Side-chain swaps in a minibinder against a cupin

The target is a cupin from Jiulongibacter sediminis.

Target sequence: MKNLNEIQFDSEKPSVNIIEKTDKSNYLAIGLLNKQVLTKHKTSFKTILTVLKGKILFKIGLKKIELKSLQVFEIPINEEHEVIGLDSENIFILFQEKQ

Starting binder sequence: QNKNNKKKLYTIEEIKEEFELYSDAPGQTDEEFDKVFNAFLKLFKEFYGGAGEDEGYAFSSKEVYSMLDYTFAYVDGDEEAKEKFKELIEKIKQ

Predicted structure:
Amino acid sequence: MKNLNEIQFDSEKPSVNIIEKTDKSNYLAIGLLNKQVLTKHKTSFKTILTVLKGKILFKIGLKKIELKSLQVFEIPINEEHEVIGLDSENIFILFQEKQ
Amino acid sequence: QNKNNKKKLYTIEEIKEEFELYSDAPGQTDEEFDKVFNAFLKLFKEFYGGAGEDEGYAFSSKEVYSMLDYTFAYVDGDEEAKEKFKELIEKIKQ
């Protein structure tokens, strides 16, 4: 059993935690402190983002979308994006479907 | 936890493990990861001076993450990230 409320935050970088990783999927938990940024990037994997705690700013192109606890968002493939923590402690999960 | 900019010794393989972890967060393919890490190795060789197979390098967690961040940006077409990588290495080697 993994308790996502007990992930450790890191003052120097985003906290990235593997929940489960298989040949077909990545399942990750991300912790961001206030103003921490998960770097701007894009992915070819279909990715579902779910916020578990706090609030994040999801930036994609010129759009900015606030996502709060229990909101679910599908990240468009091959579109550059970044994620910024807005509360003091923020937790979201990513489920990524590989091919 | 990294609380005080404390440095520890990283081998190239340990740095690669950090790159793999942060490549999974953006959801990169194995091919995309290889491109990024090969770019890191070239930048590291060019500005740090090359790496012994088992040599340990003293970095803080923040420095390793910064090298990673600049390398991802460089591969994505941000040419200024190469200069930032160089400046970081020069600061570390002072």
């Amino acid at each position: 059993m993994k308790n996502l409320n007990e992930i450790q935050f890191d003052s120097e970088k985003p906290s990235v935690n593997i929940i489960e990783k298989t040949d077909k999927s990545n399942y990750l938990a991300i912790g961001l402190l206030n103003k921490q940024v998960l770097t701007k990037h894009k992915t070819s994997f279909k990715t579902i983002l779910t916020v578990l705690k706090g609030k994040i700013l999801f930036k994609i192109g010129l759009k900015k979308i606030e996502l709060k606890s229990l909101q679910v968002f599908e990240i468009p493939i091959n579109e550059e994006h970044e994620v910024i923590g807005l509360d003091s402690e923020n937790i979201f999960i990513l489920f990524q479907e590989k091919q | 936890q990294n609380k005080n900019n404390k440095k520890k010794l990283y081998t190239i393989e340990e740095i690669k493990e950090e790159f793999e972890l942060y490549s999974d967060a953006p959801g990169q393919t194995d091919e995309e990861f290889d491109k990024v890490f090969n770019a890191f190795l070239k930048l590291f060789k060019e500005f740090y001076g090359g790496a012994g197979e088992d040599e340990g390098y003293a970095f803080s967690s923040k420095e390793v993450y910064s090298m990673l961040d600049y390398t991802f940006a460089y591969v994505d077409g941000d040419e200024e990230a190469k200069e930032k990588f160089k400046e970081l290495i020069e600061k570390i080697k002072q």

All structures and binding changes described here are computed predictions, not laboratory observations.

The first mutant carries Y65V in the binder's third helix, and predicted binding is much weaker. Y65 rests against target K13 and P14, whereas the valine mutant cannot be placed on the target with confidence. A short, branched side chain probably cannot cover the surface that the ring reaches. The starting design remains the parent sequence, the best so far and the base for the next swap.

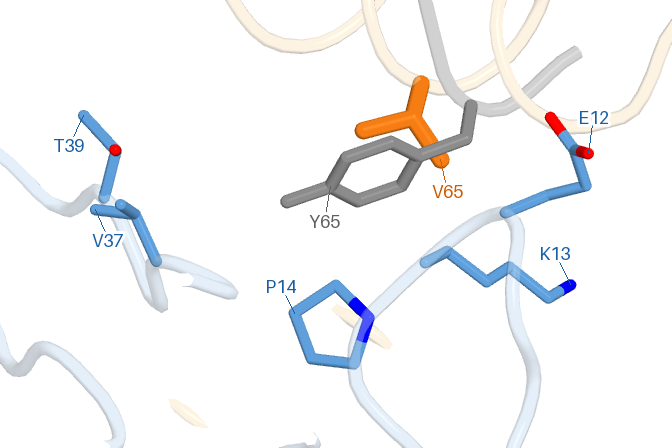
Y65V beside target E12, K13, P14, V37 and T39, with the old side chain in gray, the new one in orange and target residues in blue. Each close-up shows one of several predicted models, with close polar atoms joined by dashes; the text goes by what most predictions agree on, which may be fewer bonds.

A25L, in the first helix, has a negative predicted effect. A25 sits against target V16 and L38 while its backbone hydrogen-bonds to target Q96. No reliable complex emerges with leucine, which may be too bulky for a place where the backbone comes so close.

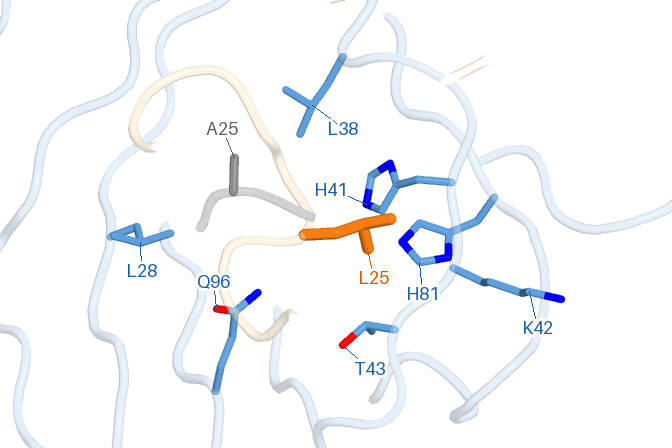
A25L, overlaid on the parent's pose, with target L28, L38, H41, K42, T43, H81 and Q96.

Pairing E18Q with Y22H, both in the first helix, greatly reduces predicted binding. E18 forms a salt bridge with target K13, and Y22 lies against target K13, P14 and V16, hydrogen-bonding to the P14 backbone. Glutamine removes the charge and histidine shortens the reach, but the mutant's placement is uncertain and either swap could be responsible.

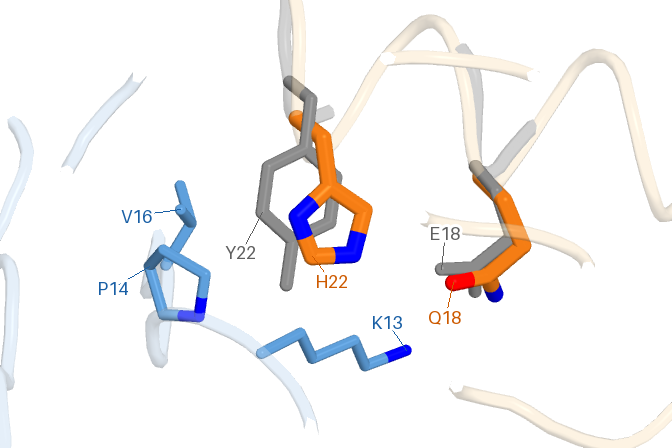
E18Q and Y22H, overlaid on the parent's pose, with target K13, P14 and V16.

The second-helix mutant E32L underperforms in silico. E32 has no persistent contact with the target in this parent, and the mutant has no dependable binding geometry, so contacts do not explain the loss.

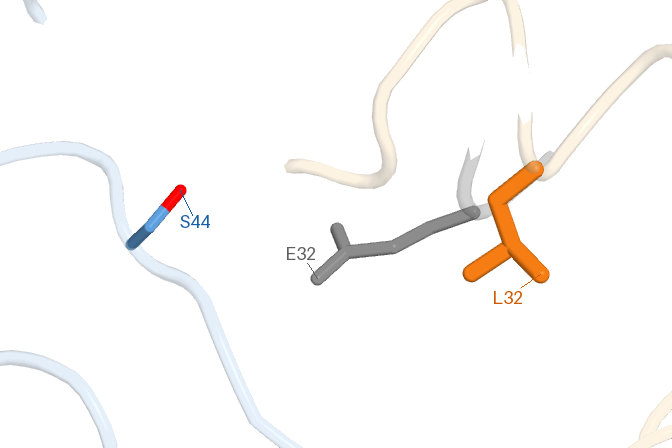
E32L near target S44.

With N5E in the N-terminal loop and Y65S in the third helix, predicted binding is far weaker. N5 makes no regular target contact, and the mutant's position is unresolved. Removing the ring from target K13 and P14 is the likelier cause, given Y65V, although neither swap is tested alone.

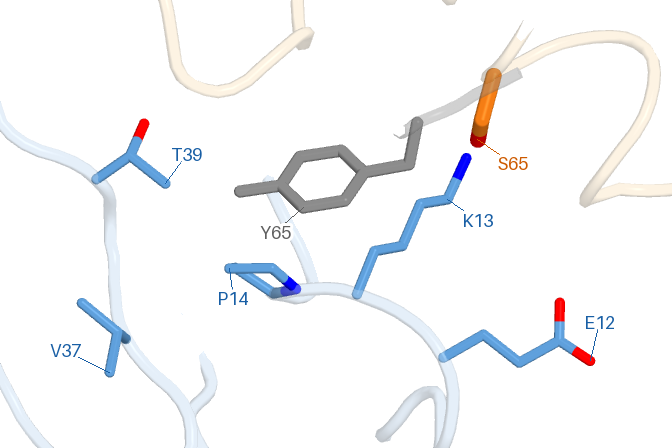
Y65S with target E12, K13, P14, V37 and T39.

Q1L at the N-terminus and K62N in the third helix together reduce predicted binding. Q1 has no lasting target partner, while K62 lies against target E12. Asparagine is shorter and uncharged, so it may suit that acidic neighbor less well, but without a trustworthy complex or separate mutants this is conjecture.

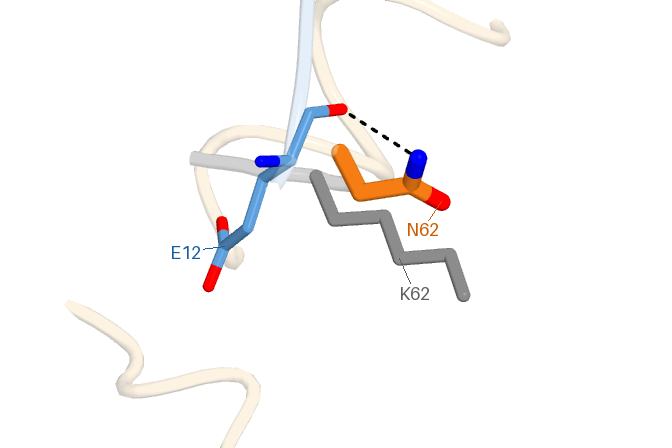
K62N beside target E12.

K62R leaves predicted binding essentially unchanged. Arginine keeps the packing against target E12 and adds a salt bridge to it. Surface ion pairs compete with water, which may be why this one brings no clear benefit. The parent sequence keeps its lysine.

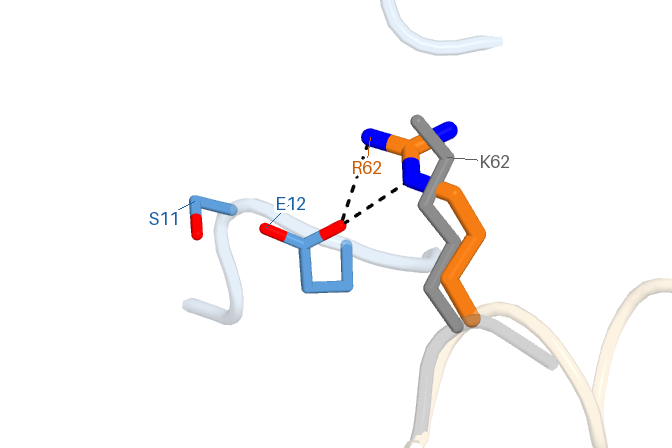
K62R with target S11 and E12.

Combining N2Q in the N-terminal loop with L21F in the first helix has a strongly negative predicted effect. N2 does not consistently touch the target, but L21 nestles against V16 and I18 on a target strand. A rigid phenyl ring may fit this hydrophobic patch poorly, though the mutant cannot be positioned reliably and the swaps are not separated.

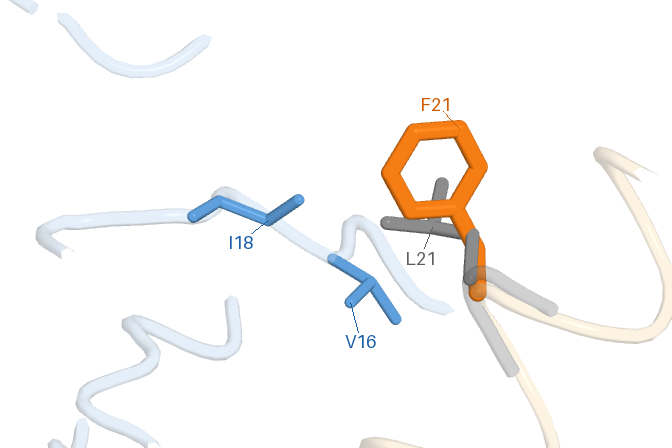
L21F with target V16 and I18.

The mutant with G27Y, in the loop after the first helix, and K62V underperforms by a wide margin in silico. In the parent, the G27 backbone hydrogen-bonds to target T43 and K62 touches target E12; the mutant yields no convincing complex. Tyrosine could crowd the loop, valine could fall short of the target glutamate, or both.

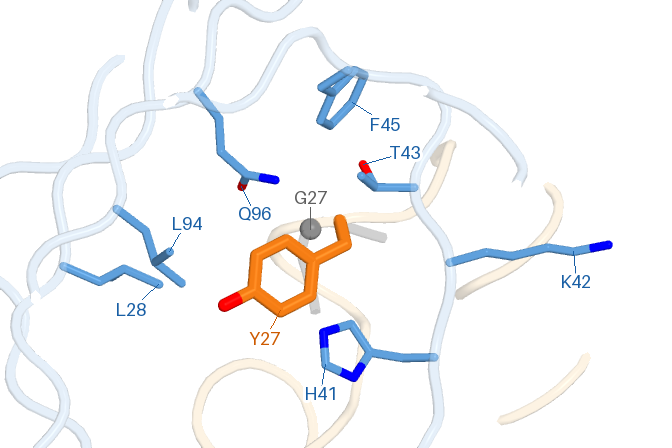
G27Y among target L28, H41, K42, T43, F45, L94 and Q96.

The loop swaps N5R and T29K leave predicted binding much reduced. Of the original residues, only T29 steadily meets the target, at F45. The mutant's arrangement is uncertain, but a long, charged lysine may be a poor substitute for compact threonine against that ring. A contribution from N5R cannot be excluded.

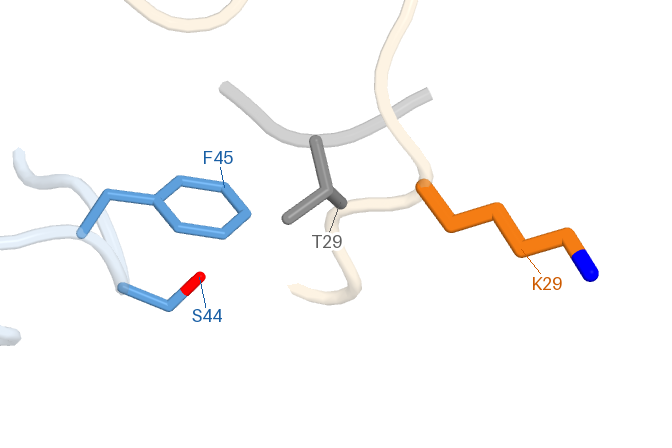
T29K with target S44 and F45.

For E18Y, the predicted effect is large and negative. Tyrosine cannot reproduce the salt bridge to target K13, and no well-defined complex results. Since the mutant containing E18Q also loses this charge, an acidic side chain appears to matter here.

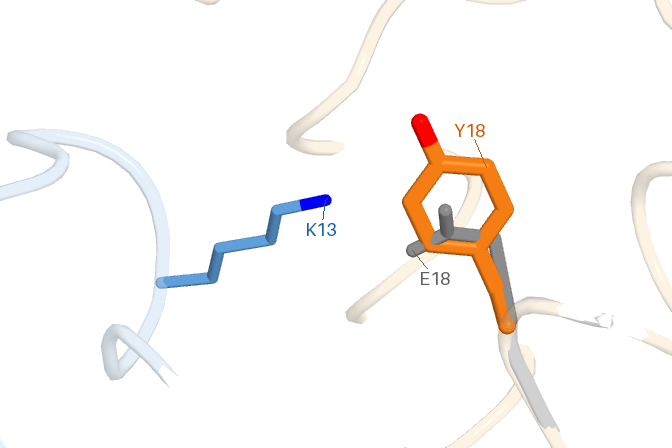
E18Y, overlaid on the parent's pose, beside target K13.

P26F, at the end of the first helix, makes predicted binding much stronger. Proline packs only against target H41, whereas phenylalanine spreads across target L38, T39 and H41 and retains the backbone hydrogen bond to target T43. Binder G27 gains a backbone-to-backbone hydrogen bond with target S44, binder E32 also bonds to S44, and binder S61 meets target E12, although binder Y22 loses its packing on target K13. The larger ring plausibly covers unused surface, and removing proline may let the adjoining loop settle. This mutant becomes the parent sequence.

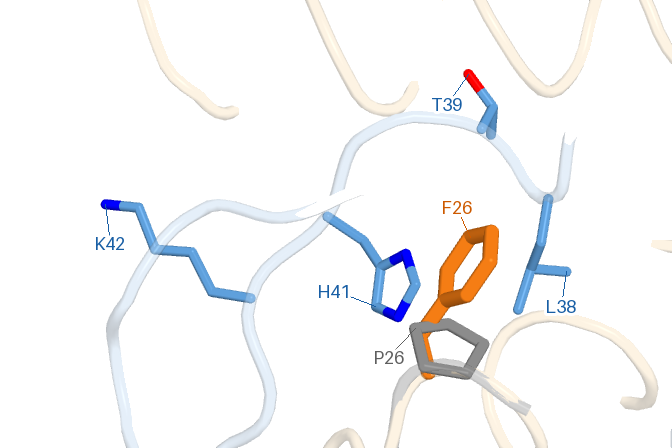
P26F with target L38, T39, H41 and K42.

On this new parent, D69E in the third helix has a roughly neutral predicted effect. Aspartate both touches and hydrogen-bonds to target T39, while glutamate only touches it. Binder Y22 and Y65 also lose packing against target P14 and T39, respectively. The hydrogen bond seems to contribute little, and the swap is not kept.

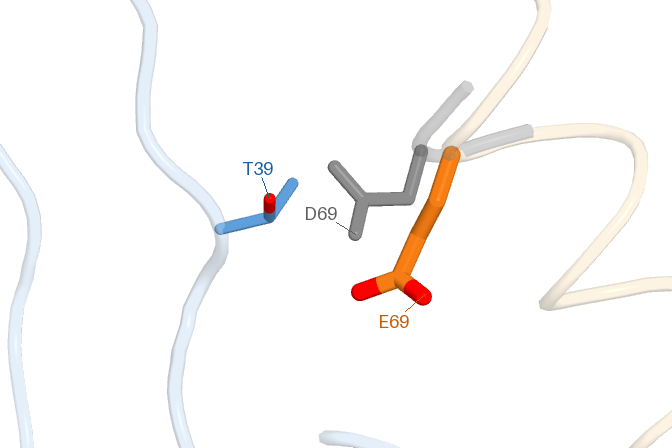
D69E beside target T39.

A25I sharply reduces predicted binding. In this parent, alanine touches target V16; isoleucine also reaches target L28, I30 and L38, and both keep the backbone bond to target Q96. Elsewhere, however, binder Y22 loses its packing on target P14, and binder S61 loses its contacts with target E12 and K13. Taken with A25L, this suggests that bulk here shifts the binder at the expense of other parts of the interface.

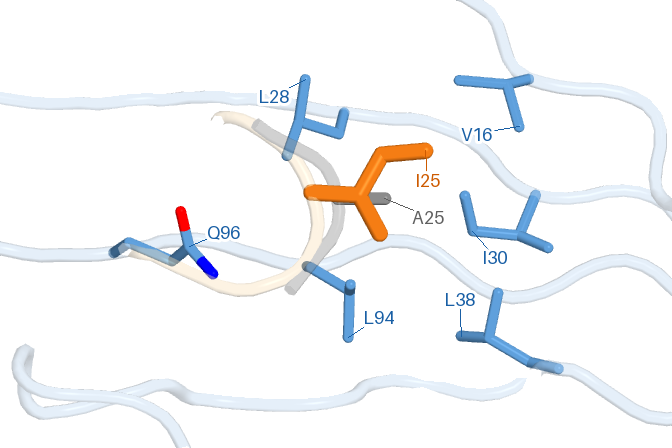
A25I among target V16, L28, I30, L38, L94 and Q96.

With D76N in the third helix, predicted binding is improved. D76 places a negative charge near target E80, whereas the similarly sized, neutral asparagine merely grazes target K42 and E80. Relief of repulsion is the likely explanation. Binder Q28 also gains a hydrogen bond to the target K42 backbone, and binder Y65 one to target T39, while binder F26 loses its backbone bond to target T43. D76N joins P26F in the parent sequence.

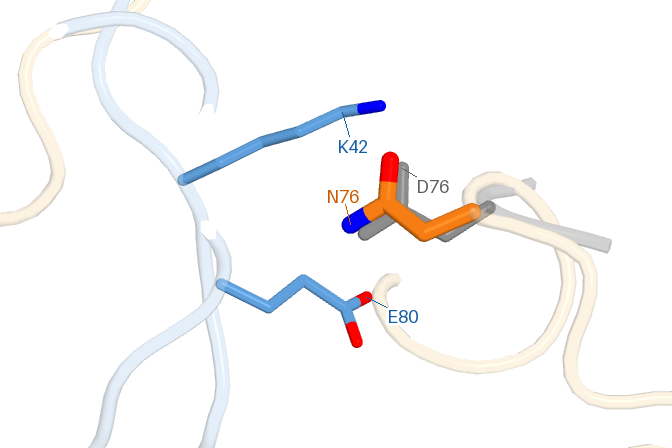
D76N with target K42 and E80.

The loop mutant G27P greatly underperforms in silico. The glycine backbone hydrogen-bonds to target T43 and S44, and the mutant has no credible placement. Proline lacks an amide hydrogen and restricts backbone angles, so it probably disrupts this pairing. The mutant containing G27Y is also consistent with a need for a small, flexible residue.

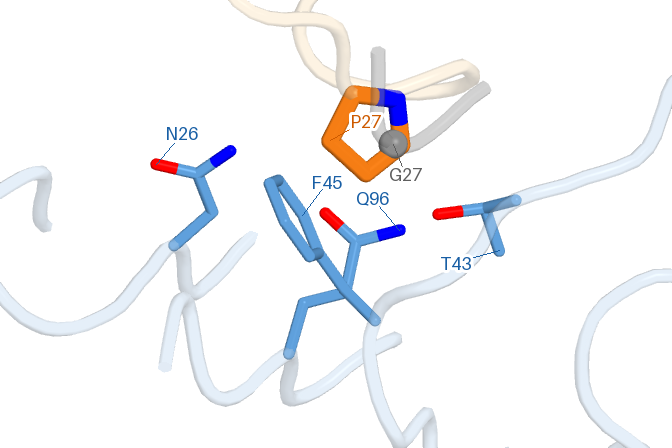
G27P with target N26, T43, F45 and Q96.

After Y65H, predicted binding is about the same. Tyrosine here lies against target K13, P14 and T39 and hydrogen-bonds to target V37 and T39. Histidine keeps only the K13 contact, and binder Q28 loses its bond to target K42, while binder N4 picks up target E12. A flat ring may supply something that valine and serine cannot, or this parent may simply be more tolerant than the starting design. Y65 stays.

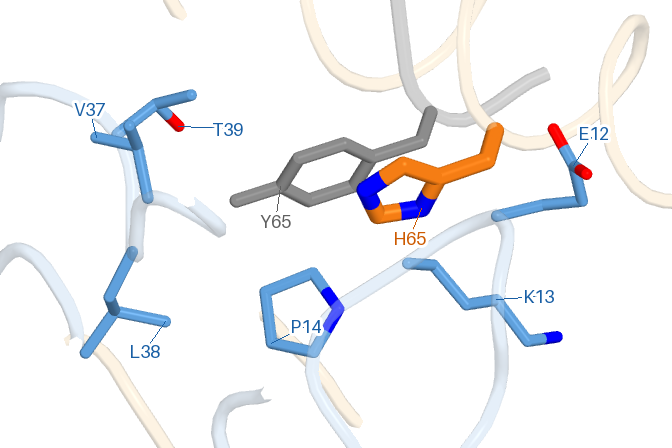
Y65H with target E12, K13, P14, V37, L38 and T39.

Together, the third-helix swaps S61G and D69A have a positive predicted effect. S61 rests against target E12 and K13, while glycine instead hydrogen-bonds to E12 through its backbone. Alanine preserves the aspartate's packing on target T39. Binder F26 renews its contact with that threonine, and binder Y65 loses a hydrogen bond to it. Smaller side chains may allow a closer approach, and alanine avoids the cost of stripping water from a charge, but neither swap can be credited alone. Both enter the parent sequence.

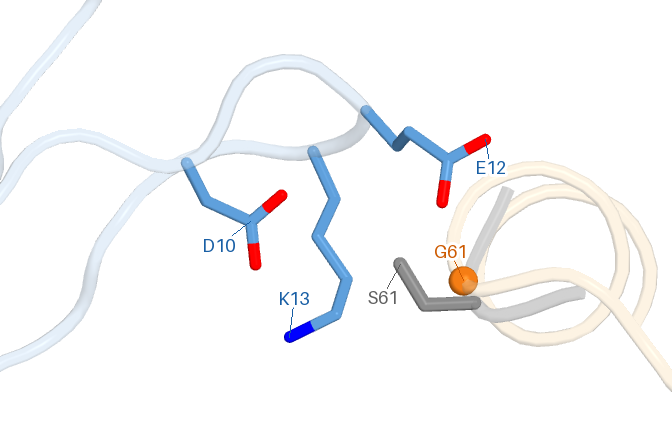
S61G with target D10, E12 and K13.

Q28R in the loop and E32I in the second helix give weaker predicted binding. Q28 hydrogen-bonds to the target K42 backbone and E32 to target S44. Arginine only brushes target F45, and isoleucine finds no regular partner. Binder G27 also loses its backbone bond with target S44, and binder D24 its packing on target K21. One or both of the original polar side chains probably help hold the loop in place, and both are retained.

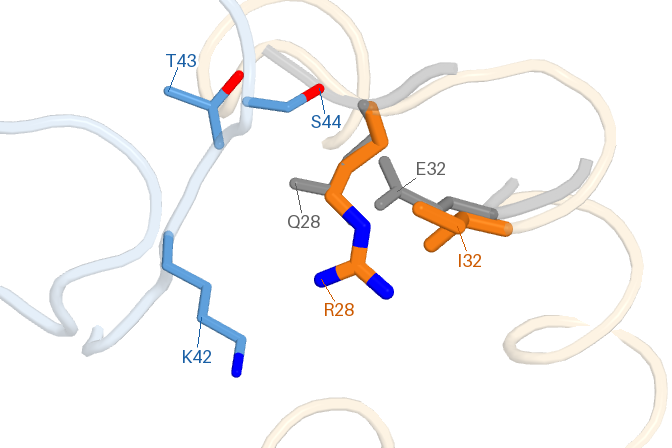
Q28R and E32I with target K42, T43 and S44.

The best design overall carries P26F, S61G, D69A and D76N. Its interface is modeled with confidence, and its predicted binding is much stronger than that of the starting design.

Final binder sequence: QNKNNKKKLYTIEEIKEEFELYSDAFGQTDEEFDKVFNAFLKLFKEFYGGAGEDEGYAFSGKEVYSMLAYTFAYVNGDEEAKEKFKELIEKIKQ

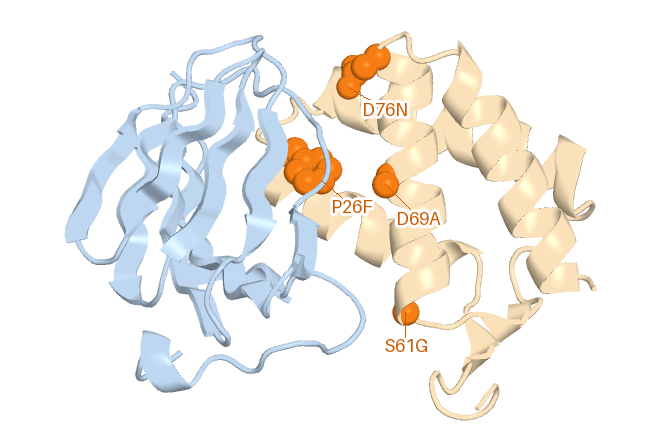
The final complex, with the target in pale blue, the binder in pale orange and side chains that differ from the start as orange spheres.

For this target, the predictions favor a first helix with an acid at binder position 18 facing target K13, leucine at 21 against target V16 and I18, and tyrosine at 22 over target P14 and V16, though the evidence for 21 and 22 comes from paired swaps. Position 25 is best left as small as alanine, while phenylalanine at 26, against target L38, T39 and H41, gives the largest predicted gain. Binder D24 forms a modeled salt bridge with target K21 but is untested. In the following loop and second helix, the favored arrangement is glycine at 27 for backbone bonds to target T43 and S44, hydrogen-bonding side chains at 28 and 32, and threonine at 29 against target F45.

Along the binder's third helix, the predictions favor a long basic residue at 62 beside target E12, an aromatic ring at 65 against target K13, small residues at 61 and 69 taken together, and a neutral residue at 76. They argue against bulk at 25, replacing the glycine at 27, removing the charge at 18, small side chains at 65, and any acid close to target E80.